The surface covered by this nanobody lay on a bacterial cyclic nucleotide-binding domain protein from Bacillota: a patch of strands, bordered by loops rich in charged residues, with a helix at one edge. All the structures and binding changes described here came from computation, and none was measured.

The target sequence: MKEIVEKDRLEYFFGEQQAHFRQRPPVIKLVEFEKGEILNDPLKPLDRFYILVRGSVSIYNLTEDGSIRYISKASSGTLLGDMEFSGAGNQSFYIEAAETVLCLAMPFRENLDILENDPVFLRFVLRQLAGKLSLSAVMTASAQTLEEKVLFFLGKIQTDHTISSVNQAFQALHCSRRQLQRVLKKLCDEGLIIKTGRGCYRLKE

The starting nanobody: QVQLQESGGGLVQAGGSLRLSCAASGSNISNNPAGWYRQAPGKQREFVAISILEREIYAGSVKGRFTISRDNAKNTVYLQMNSLEPEDTAVYYCNVFRAGEHYWGQGTQVTVSA

Co-folded model of the target and the binder:
């Protein structure tokens, strides 16, 4: 992680996110993560917020048997540090830069008094936590069909409404590759999703 | 793209030790999950150990006997296997997870004789 010190770049990206704040955070920085860097380590609670403003991240966890479980891809507008801020614990997921990523960074120590009393920011945190809860609920639901899980995944979990790799998707959906390919073909035939390339799909409208 | 090469397997008597190495090329893996899996004849591949950042997780059957470690300067992951038992006989595979993809080595045979 390195700080981008150019003020014009910081102000540009803060401008894109300023609707989430009633008051500007007293200390805000623009930071860069290189491809493969970890933004969130579940063993080390964050001491700051990050707001993703460019690039994409892969979200995954380790199960008790050491397996990697891919959850999703996220990009611009994603907030990190919301669980630590709310006192709900820390995030249980690894978050890794899938490419070069830019974030707005707001250390808790310098910003907490202002942000705790900012109702616009608190609604943003609430939406972020609600989104994470919805993801957790889908991943634990045993009564949903694979078709329903795929449509929910594309519509509510994936921020760009796409599957960019079948290999990642079947892991997140807890099914076999063959099962997922069968369902994807069925959903394409029904006109609910569109194949956009080898192993790539998006939600129709 | 990550390419993985395992080495250090072989034949050893029960109670002995071996050190497996997994050399990565194509990308730096210092911050990526990297680990070891094994497959005995007629069985499914099973988890042995995984390392990410400051975290290390071991299968219950190897905990206390095996140690995973890294040399980031050499872009290499190690598995130190001590107090080997005949039940540890398997092909050991290195795995790295990076940018949403699993990368596997070709495997190295470990045989533990009684």

Numbering runs sequentially along each chain, without an antibody scheme. Each trial mutated the template, meaning the best design up to that point, and was compared with it.

## Trial 1: positions 31 and 54

With p.Asn31Gln + p.Glu54Asp, predicted binding went up. In CDR1, Asn31 had only grazed the target; the longer Gln31 rested against its Glu37 and hydrogen-bonded to its Ile38 backbone. In CDR2, Asp54 turned a marginal contact with the target's Lys44 into a salt bridge, though near the like-charged Asp41. Either mutation could have been responsible, and both entered the template.

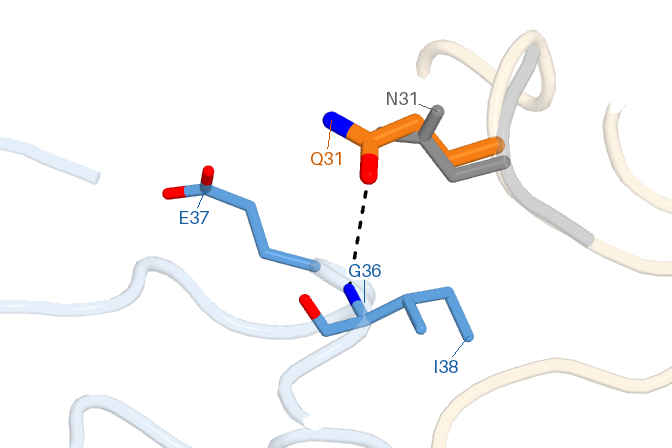
The p.Asn31Gln site beside Gly36, Glu37 and Ile38, with the old side chain gray, the new one orange and target residues blue. Here and below, any dashes link polar atoms that lie close in one sampled model; the text counts only contacts that most of the models share.

## Trial 2: position 98

Adding p.Arg98Glu to CDR3 made little difference to expected binding. Glutamate still lay against the target's Lys35 but lost arginine's hydrogen bond to that backbone. The binder's CDR1 also lost hydrogen bonds, while its Glu101 gained one to the target's Ser165. These changes may have cancelled out, and Arg98 stayed.

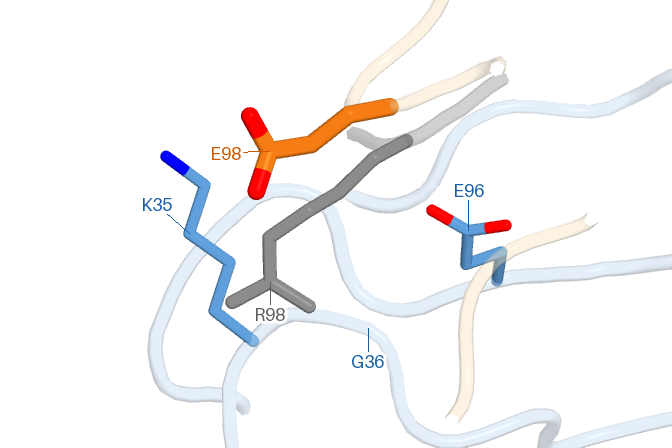
The p.Arg98Glu site with the target's Lys35, Gly36 and Glu96.

## Trial 3: position 55

What p.Arg55Ile produced was much weaker predicted binding. In CDR2, Arg55 had formed a salt bridge with the target's Asp41 and leaned on Leu43. The mutant could not be placed reliably, perhaps because isoleucine has neither the reach nor the charge for that pairing. It was dropped.

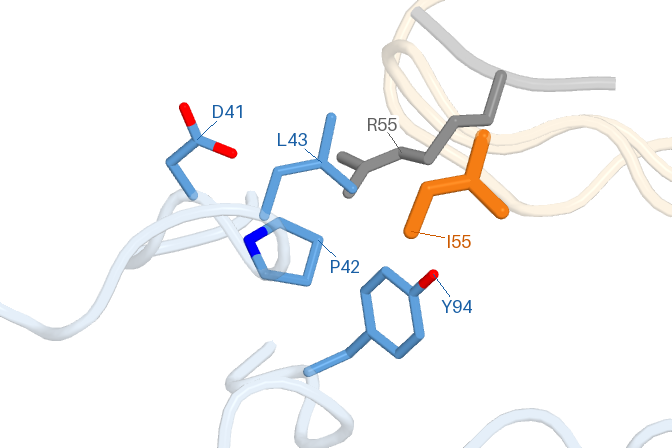
The p.Arg55Ile site with the target's Asp41, Leu43 and Tyr94.

## Trial 4: position 53

With p.Leu53Phe, predicted binding fell sharply. Leu53, also in CDR2, had nestled against the target's Ile38, Asp41 and Tyr94. No dependable model of the new complex emerged, so crowding by the rigid ring was only a plausible cause. Leucine remained.

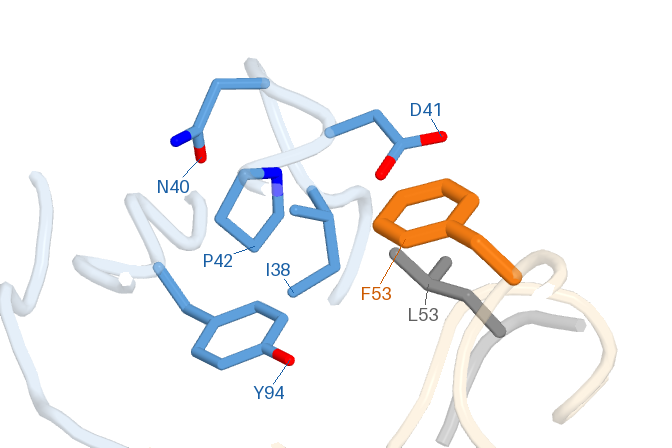
The p.Leu53Phe site with the target's Ile38, Asp41 and Tyr94.

## Trial 5: position 55

Introducing p.Arg55Tyr made expected binding far weaker and left the binder's placement uncertain. Tyrosine could in principle cover the target's Leu43, but could not replace the salt bridge to Asp41. Like isoleucine, it pointed to a need for positive charge, and it was discarded.

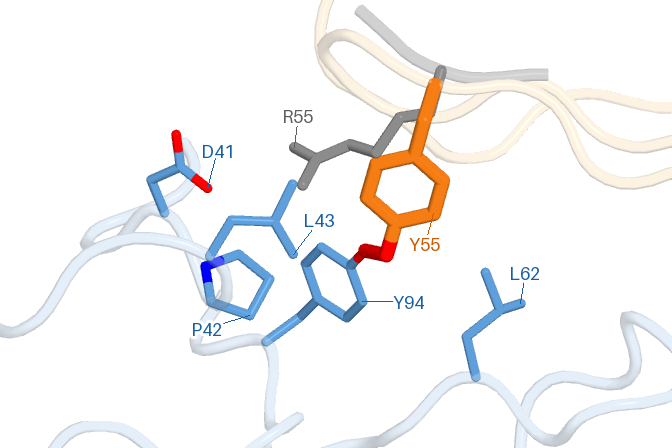
The p.Arg55Tyr site with the target's Asp41, Leu43 and Tyr94.

## Trial 6: position 53

The result of p.Leu53Ala was a large predicted loss, again without a trustworthy arrangement. A methyl group probably could not fill leucine's space against the target's Ile38 and Tyr94. With both larger and smaller replacements rejected, the site seemed to demand a close fit.

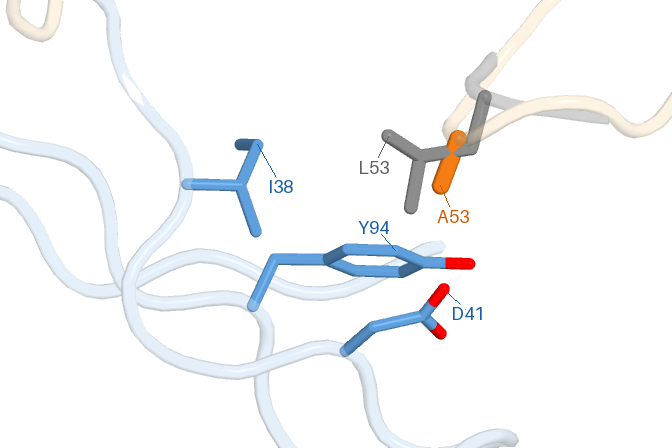
The p.Leu53Ala site with the target's Ile38, Asp41 and Tyr94.

## Trial 7: position 57

With p.Ile57Gln, modelled binding rose. Ile57, in CDR2, had only brushed the target's Leu62 and Gly66, whereas glutamine hydrogen-bonded to the backbone of Thr63 and Glu64. The binder's Tyr37 also regained a hydrogen bond to the target's Gly66 backbone. A polar tip may have suited this turn better than pure hydrocarbon, and Gln57 joined the template.

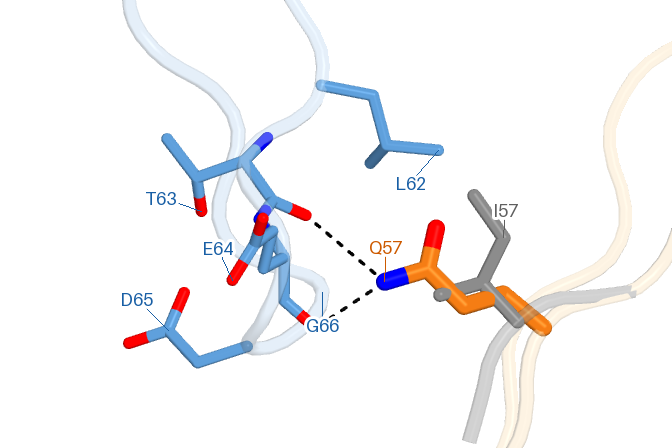
The p.Ile57Gln site with the target's Leu62, Thr63, Glu64 and Gly66.

## Trial 8: positions 53 and 102

Adding p.Leu53Glu + p.His102Ile weakened expected binding greatly. Leu53 had touched the target's Ile38 and Asp41, and His102, in CDR3, its Ile68; the mutant's contacts could not be established. Glutamate beside Asp41 would invite repulsion, but the two effects were inseparable. Neither mutation was kept.

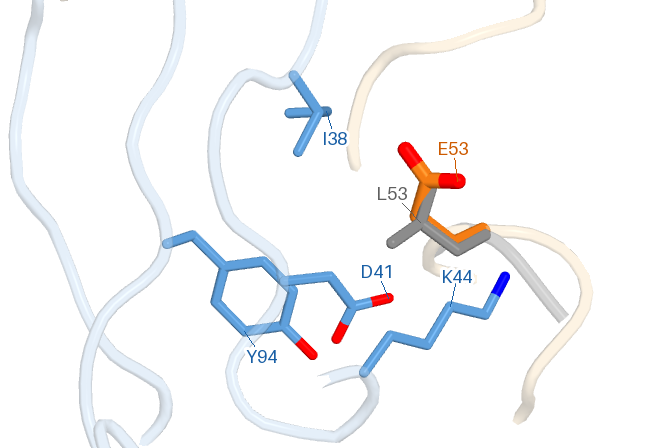
The p.Leu53Glu site with the target's Ile38, Asp41, Lys44 and Tyr94.

## Trial 9: positions 53 and 102

What p.Leu53Ala + p.His102Trp gave was far weaker predicted binding, with no convincing placement. Alanine alone had already done that, so the trial said little about tryptophan in place of histidine against the target's Ile68. The template stood.

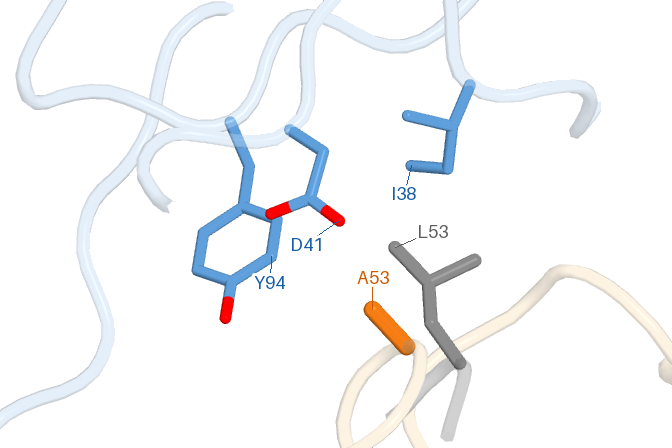
The p.Leu53Ala site with the target's Ile38, Asp41 and Tyr94, the variant laid onto the earlier design's pose.

## Trial 10: position 98

With p.Arg98Phe, predicted binding climbed steeply. Arginine had hydrogen-bonded to the target's Lys35 backbone, but held a positive charge near that lysine. Phenylalanine gave up both while staying against Lys35 and Gly36. Since glutamate had removed the repulsion without benefit, the gain probably also reflected a flat, nonpolar ring covering this loop. Phe98 was carried forward.

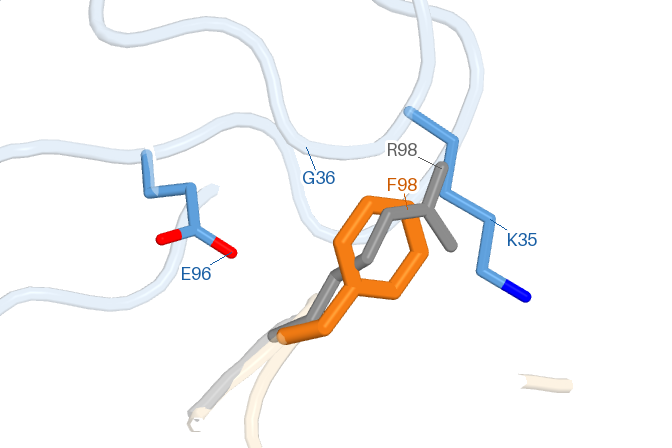
The p.Arg98Phe site with the target's Lys35, Gly36 and Glu96.

## Trial 11: position 57

Introducing p.Gln57Tyr left expected binding about the same. In this template's model, glutamine simply rested on the target's Leu62, and tyrosine did likewise. That suggested some tolerance here, and cast doubt on how much glutamine's earlier hydrogen bonds mattered. Gln57 stayed.

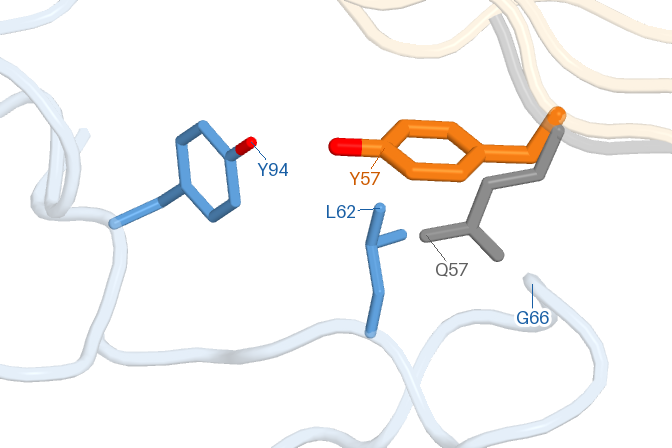
The p.Gln57Tyr site with the target's Leu62, Gly66 and Tyr94, the old binder laid onto the new pose.

## Trial 12: positions 57 and 100

The pair p.Gln57Tyr + p.Gly100Glu produced essentially unaltered predicted binding. Tyr57 again met the target's Leu62. In CDR3, where glycine had hardly made contact, Glu100 gained a hydrogen bond to the target's Ser58 and a salt bridge with Lys73. The cost of stripping water from those groups may have offset the gain. Neither mutation was adopted.

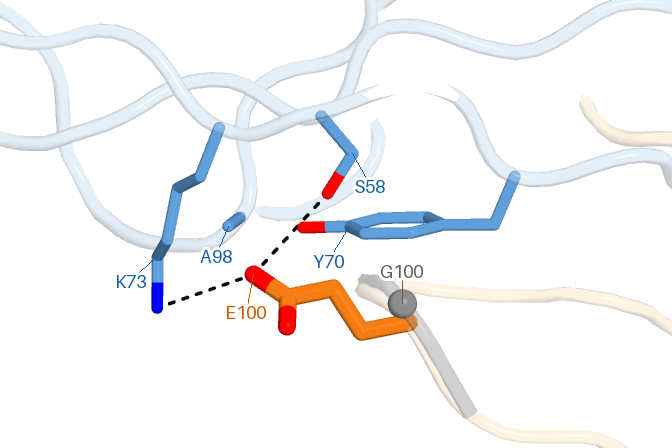
The p.Gly100Glu site with the target's Ser58, Lys73 and Ala98.

## Trial 13: positions 57 and 98

With p.Gln57His + p.Phe98Gln, predicted binding went down. His57 preserved the contact with the target's Leu62, but Gln98 reached only Gly36, letting go of Lys35. The binder's Leu53 also slipped off the target's Ile38. Losing the phenyl ring was a likely cause, though histidine could have contributed. Both were set aside.

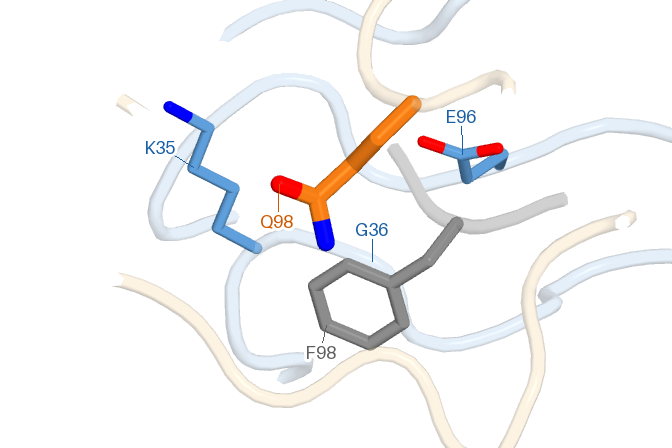
The p.Phe98Gln site with the target's Lys35, Gly36 and Glu96.

## Trial 14: position 99

Adding p.Ala99Ser to CDR3 made expected binding weaker. Serine kept alanine's contact with the target's Lys35 and its backbone hydrogen bond to Glu96, but traded packing against the target's Ala98 for a hydrogen bond to that residue's backbone. This spot apparently preferred a methyl group to a hydroxyl, and alanine remained.

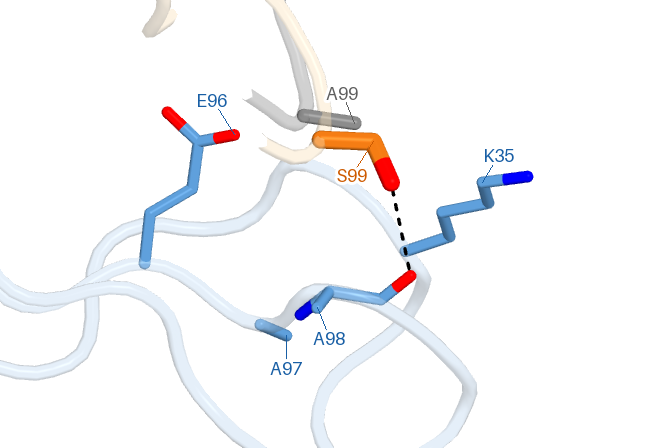
The p.Ala99Ser site with the target's Lys35, Glu96 and Ala98.

## Trial 15: positions 52 and 98

What p.Ile52Val + p.Phe98Lys brought was much weaker predicted binding. In CDR2, Val52 kept isoleucine's contact with the target's Tyr94 and added Leu62. Lys98 touched Gly36 but no longer Lys35, which its charge might repel. That fitted a preference for phenylalanine, though valine's share was unknown. The pair was rejected.

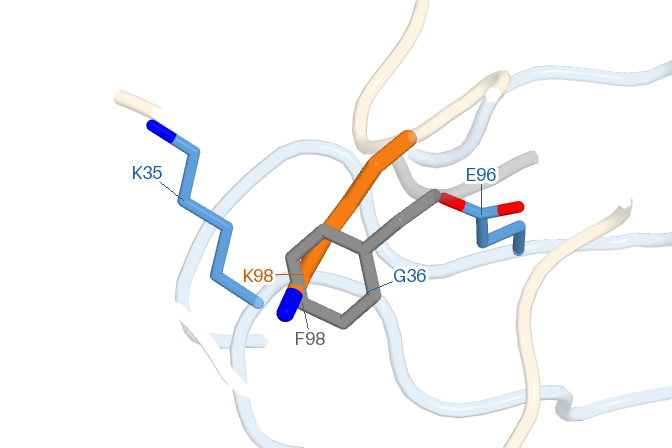
The p.Phe98Lys site with the target's Lys35, Gly36 and Glu96.

## Trial 16: position 33

With p.Pro33Tyr, modelled binding went up. In CDR1, proline had sat on the target's Tyr60 and Ile68. Tyrosine spread across Leu62, Gly66 and Ile68 and hydrogen-bonded to the Gly66 backbone, a bond the binder's Tyr37 gave up. The binder's Ile52 gained contacts with the target's Ile38 and Tyr60. A broad ring with a polar tip seemed to suit these strands, and Tyr33 was kept.

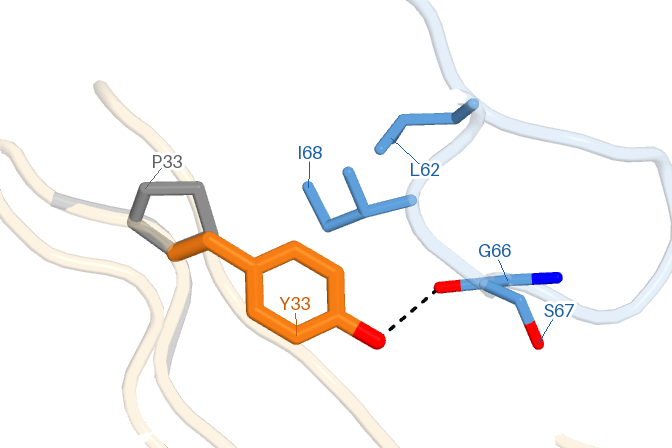
The p.Pro33Tyr site with the target's Leu62, Gly66 and Ile68, the old binder laid onto the new pose.

## What the predictions favored

The best design carried p.Asn31Gln + p.Pro33Tyr + p.Glu54Asp + p.Ile57Gln + p.Arg98Phe. Its interface was modelled with confidence, and its predicted binding far exceeded that of the starting nanobody.

Its sequence: QVQLQESGGGLVQAGGSLRLSCAASGSNISQNYAGWYRQAPGKQREFVAISILDREQYAGSVKGRFTISRDNAKNTVYLQMNSLEPEDTAVYYCNVFFAGEHYWGQGTQVTVSA

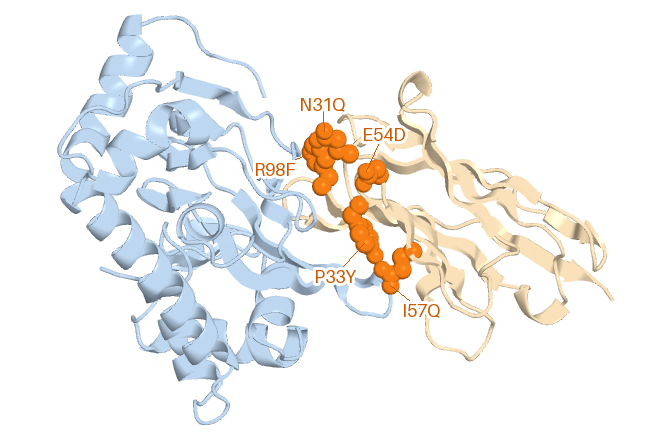
The final complex, with the target pale blue, the binder pale orange and side chains that differ from the start as orange spheres.

The predictions favored aromatic cover in two places: the binder's Phe98 over the target's Lys35 and Gly36, and its Tyr33 over Leu62, Gly66 and Ile68. In CDR2, they favored a medium aliphatic side chain, Leu53, against the target's Ile38 and Tyr94, and a long positive one, Arg55, paired with Asp41. Small, nonpolar Ala99 suited the spot beside the target's Ala98. The binder's Asn32 and Phe97 supplied further contacts but were never varied.

Position 57 did equally well with glutamine or tyrosine, while Gln31 and Asp54 were supported only as a pair. The changes to avoid, by these predictions, were resizing Leu53, removing the charge of Arg55, adding a hydroxyl at 99 and, probably, replacing Phe98 with a polar or charged side chain.